# Tuning a nanobody against a Sphingomonas BLUF domain protein

The surface this nanobody covers, on a BLUF domain-containing protein from Sphingomonas, consists of two helical stretches and a loop rich in glycine and aromatic residues. It mixes hydrophobic patches with charged side chains.

Target sequence: MHQIIYISTARPGITQADVDAVLTSSRANNARDGITGLLISDGTRFLQALEGQRKLVETAYDRIRRDARHRAAVILSSKDISDRQFGSWDMAFGGFGKIRDGGALRDVVDRLVAEVRDPNTRALFSGFTRIARKTAA

Starting nanobody: QVQLQESGGGLVQAGGSLRLSCAASGITGIVESMAWYRQTPGKQRERIAIIYILGETNYVDSVKGRFTISRDDAKNTMYLQMNSLIPEDTAVYYCNLRLVGPRGGGDFWGRGTQVTVSS

All structures and outcomes here are computed predictions, and none has been tested in the laboratory. Residues are numbered sequentially, without an antibody scheme. Every mutation is in the nanobody, and each variant is compared with its parent, the best design so far.

## Arg98Ser, Val100Ile and Asp107Met

Problem: How do Arg98Ser, Val100Ile and Asp107Met, all in CDR3, affect binding?

Solution: Predicted binding is much weaker. The parent's Arg98 forms a salt bridge with target Asp90, and Val100 lies against target Trp89 and Ala92, while Asp107 has no steady partner. The variant has no reliable placement on the target, and this comparison alone cannot apportion the blame.

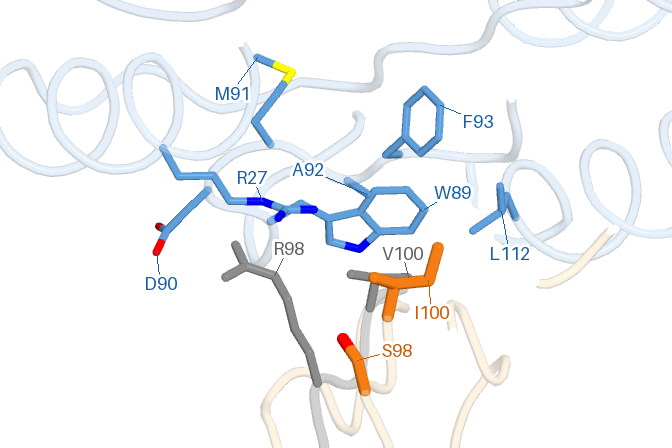
Val100Ile and Arg98Ser near target Trp89, Asp90 and Ala92, with old side chains gray, new ones orange and target residues blue. In every panel, a dashed line is a polar contact in that particular model; the text counts only contacts that most of the models share.

## Tyr52Lys

Problem: What does Tyr52Lys do in CDR2?

Solution: It is computed to be strongly unfavorable. Tyr52 rests on target Gln16 and Asp20 and hydrogen-bonds to the latter. Lysine could in principle pair with that aspartate, but no convincing complex emerges, suggesting that charge cannot replace the ring and its hydroxyl.

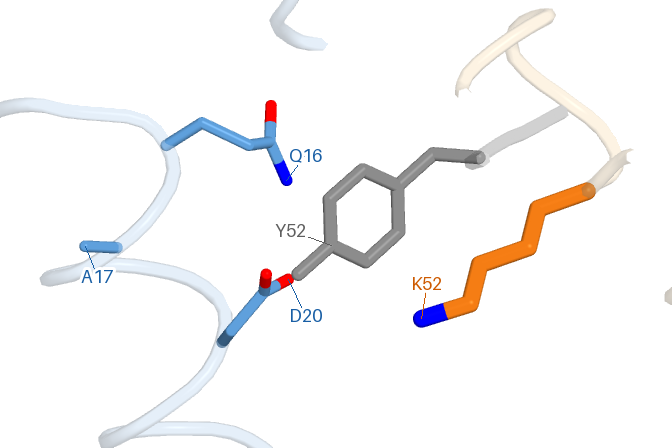
Tyr52Lys beside target Gln16, Ala17 and Asp20.

## Arg98Ser

Problem: How does Arg98Ser fare alone?

Solution: This variant is expected to be a far weaker binder, with no dependable binding mode. Serine removes a positive charge close to target Arg27, but also gives up the salt bridge to target Asp90. The bridge apparently matters more than the repulsion.

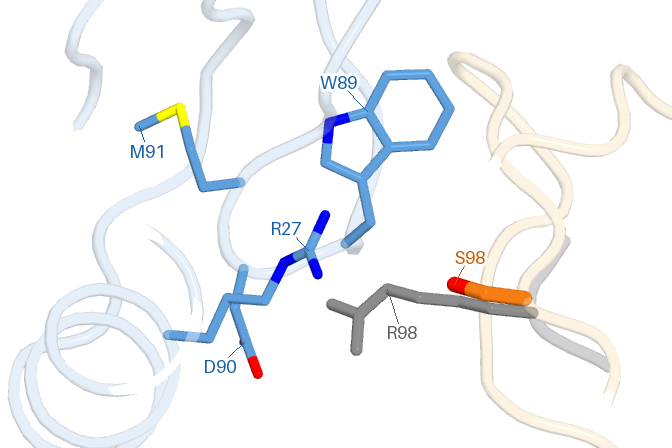
Arg98Ser near target Arg27 and Asp90.

## Leu54Arg

Problem: Does Leu54Arg in CDR2 help or hurt?

Solution: Predicted binding is far weaker. Leu54 sits against target Ala104 and Leu105, a nonpolar patch that probably accommodates a long, charged side chain poorly. With arginine, the nanobody cannot be placed with confidence.

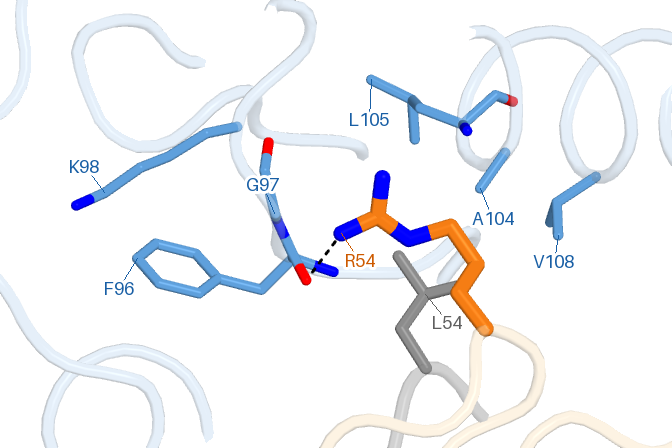
Leu54Arg near target Ala104, Leu105 and Val108.

## Glu32Gly

Problem: What follows from Glu32Gly in CDR1?

Solution: The mutation is computed to be highly unfavorable. Glu32 leans on target Phe93 and hydrogen-bonds to its backbone. Glycine has no side chain for either job, which may be why the complex becomes uncertain.

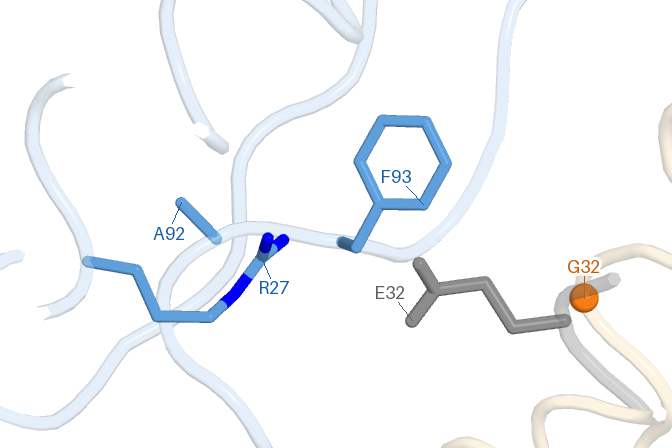
Glu32Gly beside target Arg27, Ala92 and Phe93.

## Gly105Tyr

Problem: How does CDR3 respond to Gly105Tyr?

Solution: Predicted binding is weaker, and the bound arrangement becomes unreliable. Gly105 has no consistent target contact, so lost contacts do not explain this. The loop may need glycine's small size or flexibility here.

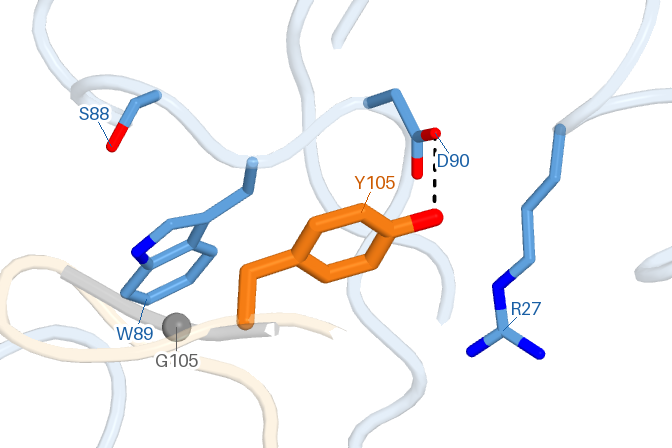
Gly105Tyr near target Ser88, Trp89 and Asp90.

## Ile53Val, Glu56Gly and Val100Thr

Problem: What happens when Ile53Val and Glu56Gly in CDR2 join Val100Thr in CDR3?

Solution: The variant is expected to be a stronger binder and becomes the parent. Val53 keeps isoleucine's contact with target Val108. Gly56 only grazes target Gln16, and Thr100 only brushes target Trp89, Ala92 and Leu112, both looser than their predecessors. The gains appear elsewhere: nanobody Tyr52 reaches target Phe93, while nanobody Asn58 meets target Ala17 and hydrogen-bonds to target Asp20. The interface may have settled differently, but no single mutation can take the credit.

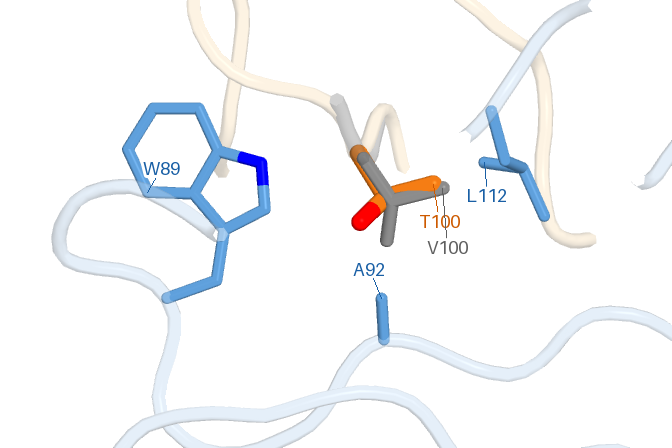
Val100Thr beside target Trp89, Ala92 and Leu112.

## Arg98Asp

Problem: What is the effect of the charge reversal Arg98Asp?

Solution: It is computed to be strongly unfavorable, leaving no trustworthy complex. Arg98 lies against target Arg27 while bridging to target Asp90. Aspartate might attract the former but would repel the latter. As with serine, losing the bridge is a likely cause.

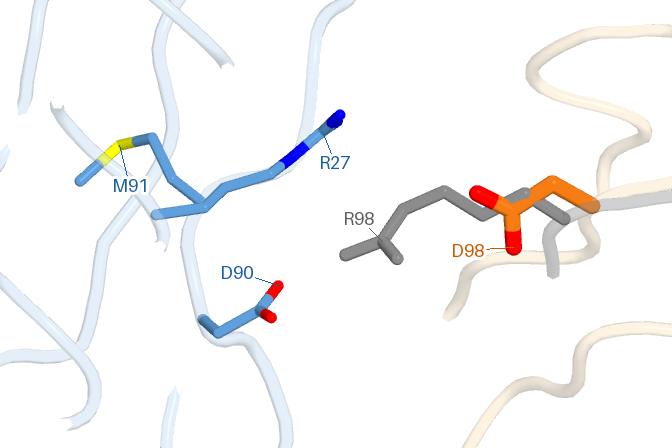
Arg98Asp near target Arg27, Asp90 and Met91.

## Leu54Arg, Gly104Asn and Gly105Leu

Problem: How does Leu54Arg fare alongside the CDR3 mutations Gly104Asn and Gly105Leu?

Solution: Predicted binding is much weaker, with no reliable fit. The parent's Leu54 contacts target Gly95, Ala104, Leu105 and Val108, whereas both CDR3 glycines merely skim target Trp89. Leu54Arg was very damaging alone, so it may suffice to explain the loss.

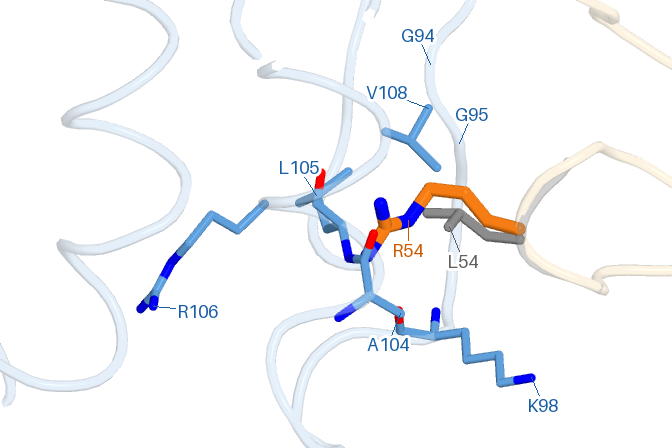
Leu54Arg near target Gly95, Ala104 and Leu105, with the variant superimposed on the earlier design's pose.

## Tyr52Thr, Gly56Asn and Pro102Lys

Problem: What comes of combining Tyr52Thr and Gly56Asn in CDR2 with Pro102Lys in CDR3?

Solution: A weaker binder is expected. Tyr52 covers target Gln16, Asp20, Leu23 and Phe93, but threonine keeps only a faint touch on Gln16. Lys102 trades proline's light contact with target Glu115 for equally light ones with Ser88 and Asp90. Nanobody Asn56 and Thr100 gain hydrogen bonds to the target backbone at Phe96 and Phe93, respectively. These seem not to repay the lost packing, the lost hydrogen bonds to target Asp20 and Trp89, and the broken salt bridge of nanobody Arg98.

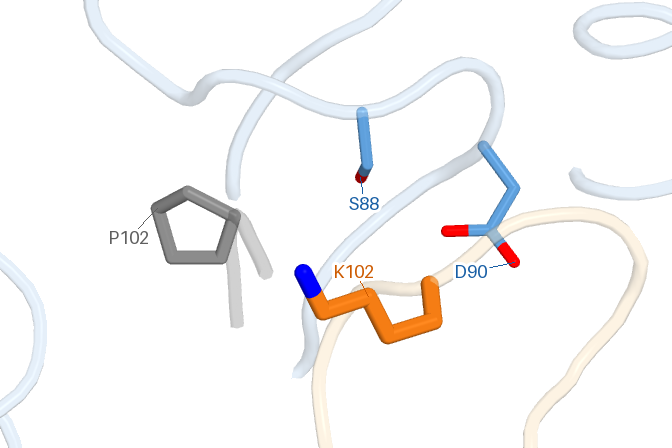
Pro102Lys near target Ser88 and Asp90, with the old binder superimposed on the new pose.

## Tyr52Asn

Problem: How does Tyr52Asn compare with the parent?

Solution: Predicted binding is far weaker, and the nanobody's placement is uncertain. Asparagine can form hydrogen bonds but is probably too short to span target Gln16, Asp20, Leu23 and Phe93. The lysine and threonine variants are also consistent with a need for tyrosine's broad ring.

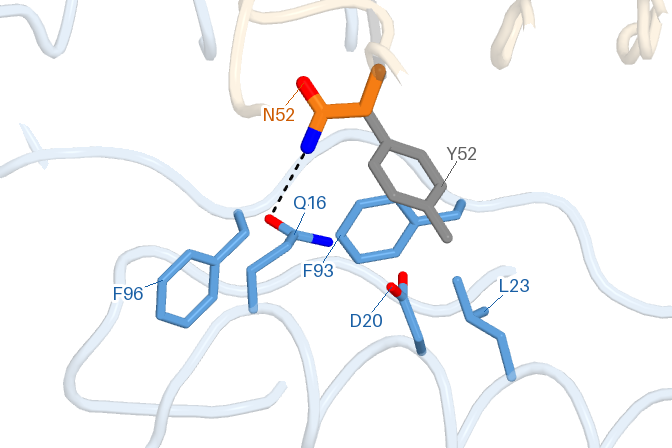
Tyr52Asn among target Gln16, Asp20, Leu23 and Phe93.

## Gly104Phe

Problem: What does Gly104Phe do in CDR3?

Solution: It is computed to be favorable and is carried forward. The contacts do not explain why: Gly104 brushes target Trp89, phenylalanine finds no steady partner, and the backbone of nanobody Gly101 loses its hydrogen bond to that tryptophan. An effect on loop shape is one possibility.

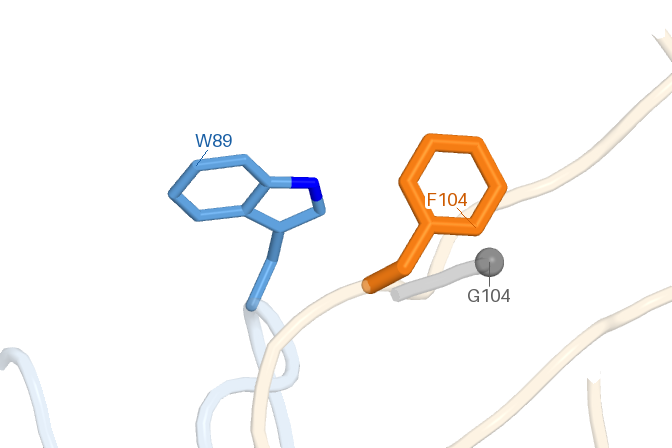
Gly104Phe with target Trp89.

## Glu32Leu

Problem: Does Glu32Leu help or hurt?

Solution: The variant is expected to be a much weaker binder and lacks a convincing fit. In this parent, Glu32 forms a salt bridge with target Arg27 besides engaging target Phe93. Leucine offers bulk but can form neither the bridge nor the side-chain hydrogen bond. Together with the glycine result, this points to the carboxylate as important.

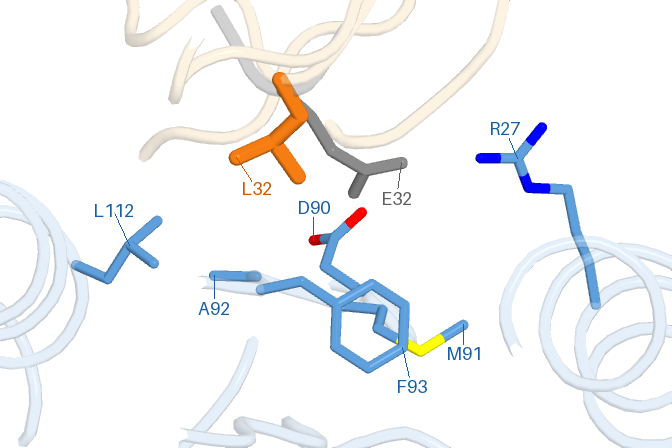
Glu32Leu near target Arg27 and Phe93.

## Asn58Val

Problem: What is the effect of Asn58Val in CDR2?

Solution: Predicted binding is stronger, making this the new parent. Asparagine touches target Ala17 and hydrogen-bonds to target Asp20. Valine gives up that bond but packs across target Gln16, Ala17 and Asp20. The bond may be dispensable because nanobody Arg47 and Tyr52 already give the aspartate polar partners.

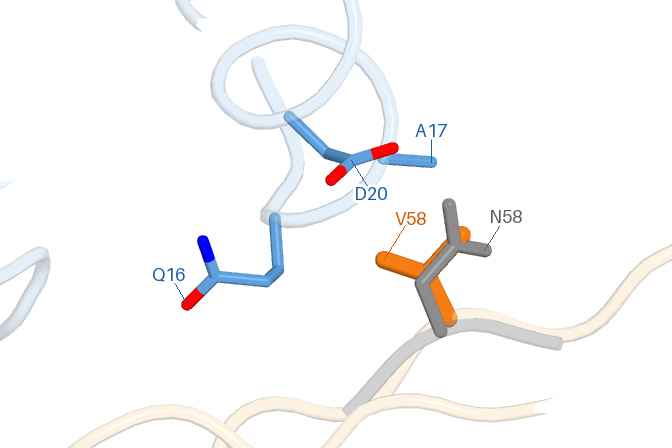
Asn58Val beside target Gln16, Ala17 and Asp20.

## Ile30Asp

Problem: How does Ile30Asp in CDR1 fare?

Solution: The mutation is computed to be unfavorable. Ile30 rests against target Arg111 and Leu112. Aspartate keeps the leucine contact and forms a salt bridge with the arginine, while nanobody Asp107 gains contact with target Trp89. The new bridge probably fails to offset reduced nonpolar packing and the cost of stripping water from a charge.

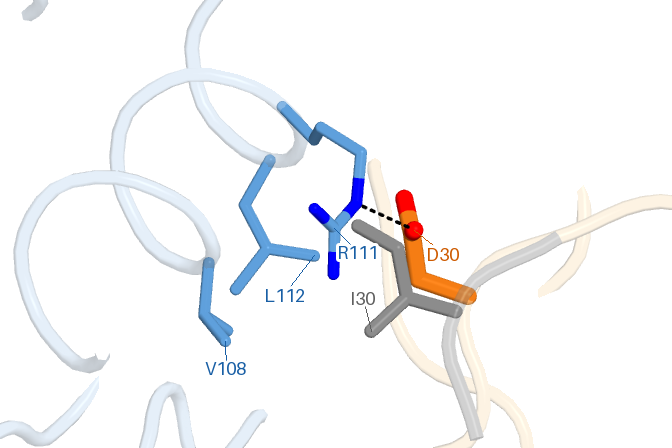
Ile30Asp near target Val108, Arg111 and Leu112.

## Leu54Thr

Problem: What follows from Leu54Thr?

Solution: Predicted binding is weaker. Leucine covers target Gly95, Ala104 and Leu105. Threonine retains only Leu105, although it adds a hydrogen bond to the backbone of target Phe96. Nanobody Tyr52 also stops packing against target Asp20. Like the arginine result, this suggests a preference for nonpolar bulk.

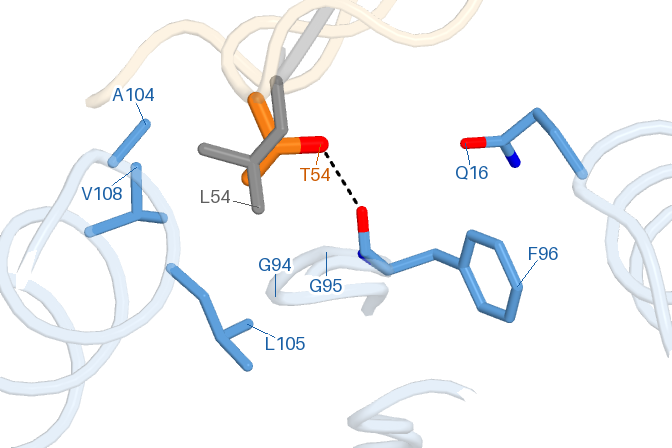
Leu54Thr among target Gly95, Phe96, Ala104 and Leu105.

## Gly106Met

Problem: How does Gly106Met in CDR3 affect binding?

Solution: This variant is expected to be a weaker binder. Glycine lightly touches target Trp89, and methionine makes no lasting contact. So small a change in contacts leaves the result unexplained.

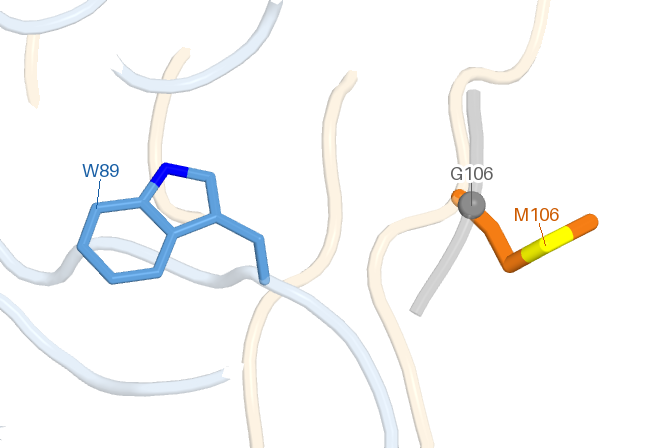
Gly106Met with target Trp89.

## Val53Met

Problem: What does Val53Met do in CDR2?

Solution: It is computed to be unfavorable. Both side chains lie against target Val108, so the contacts offer no clear reason. The site may prefer the branched shape of valine or the original isoleucine to a flexible chain.

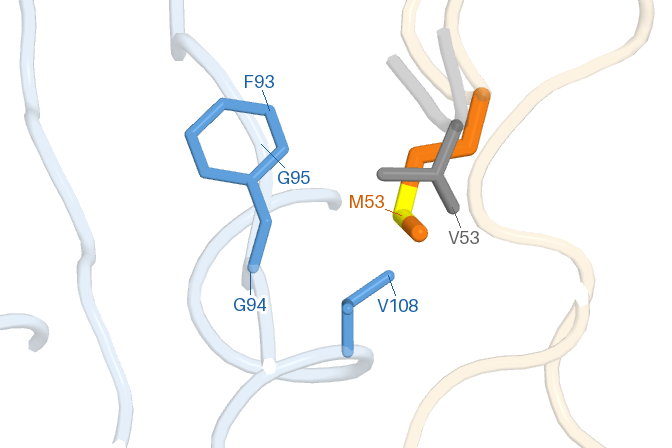
Val53Met near target Phe93, Gly95 and Val108.

## The resulting design and what the target wants

The best design carries Ile53Val, Glu56Gly, Asn58Val, Val100Thr and Gly104Phe. It is expected to be a much stronger binder than the starting nanobody, and its interface is modelled with confidence.

Final sequence: QVQLQESGGGLVQAGGSLRLSCAASGITGIVESMAWYRQTPGKQRERIAIIYVLGGTVYVDSVKGRFTISRDDAKNTMYLQMNSLIPEDTAVYYCNLRLTGPRFGGDFWGRGTQVTVSS

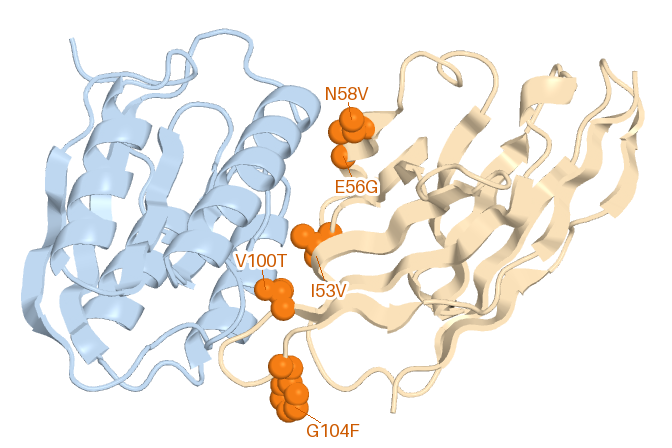
The whole final complex, with the target pale blue, the nanobody pale orange and side chains that differ from the start as orange spheres.

The predictions favor three polar anchors on the nanobody. Glu32 engages target Arg27 and the Phe93 backbone, Tyr52 spans the target from Gln16 and Asp20 to Leu23 and Phe93, and Arg98 bridges to target Asp90. Framework Arg47 and CDR3 Arg103 add salt bridges to target Asp20 and Glu115, respectively, though neither is tested by mutation.

Around these anchors, the predictions favor branched, nonpolar side chains against the target's helices: Ile30 on target Arg111 and Leu112, Val53 on target Val108, Leu54 on target Ala104 and Leu105, and Val58 on target Gln16, Ala17 and Asp20. They disfavor replacing the anchors or putting polar residues at nanobody positions 30 and 54, even when a new salt bridge or hydrogen bond forms. In CDR3 they favor phenylalanine at 104 and glycine over the bulky residues tried at 105 and 106, for reasons the contacts do not reveal.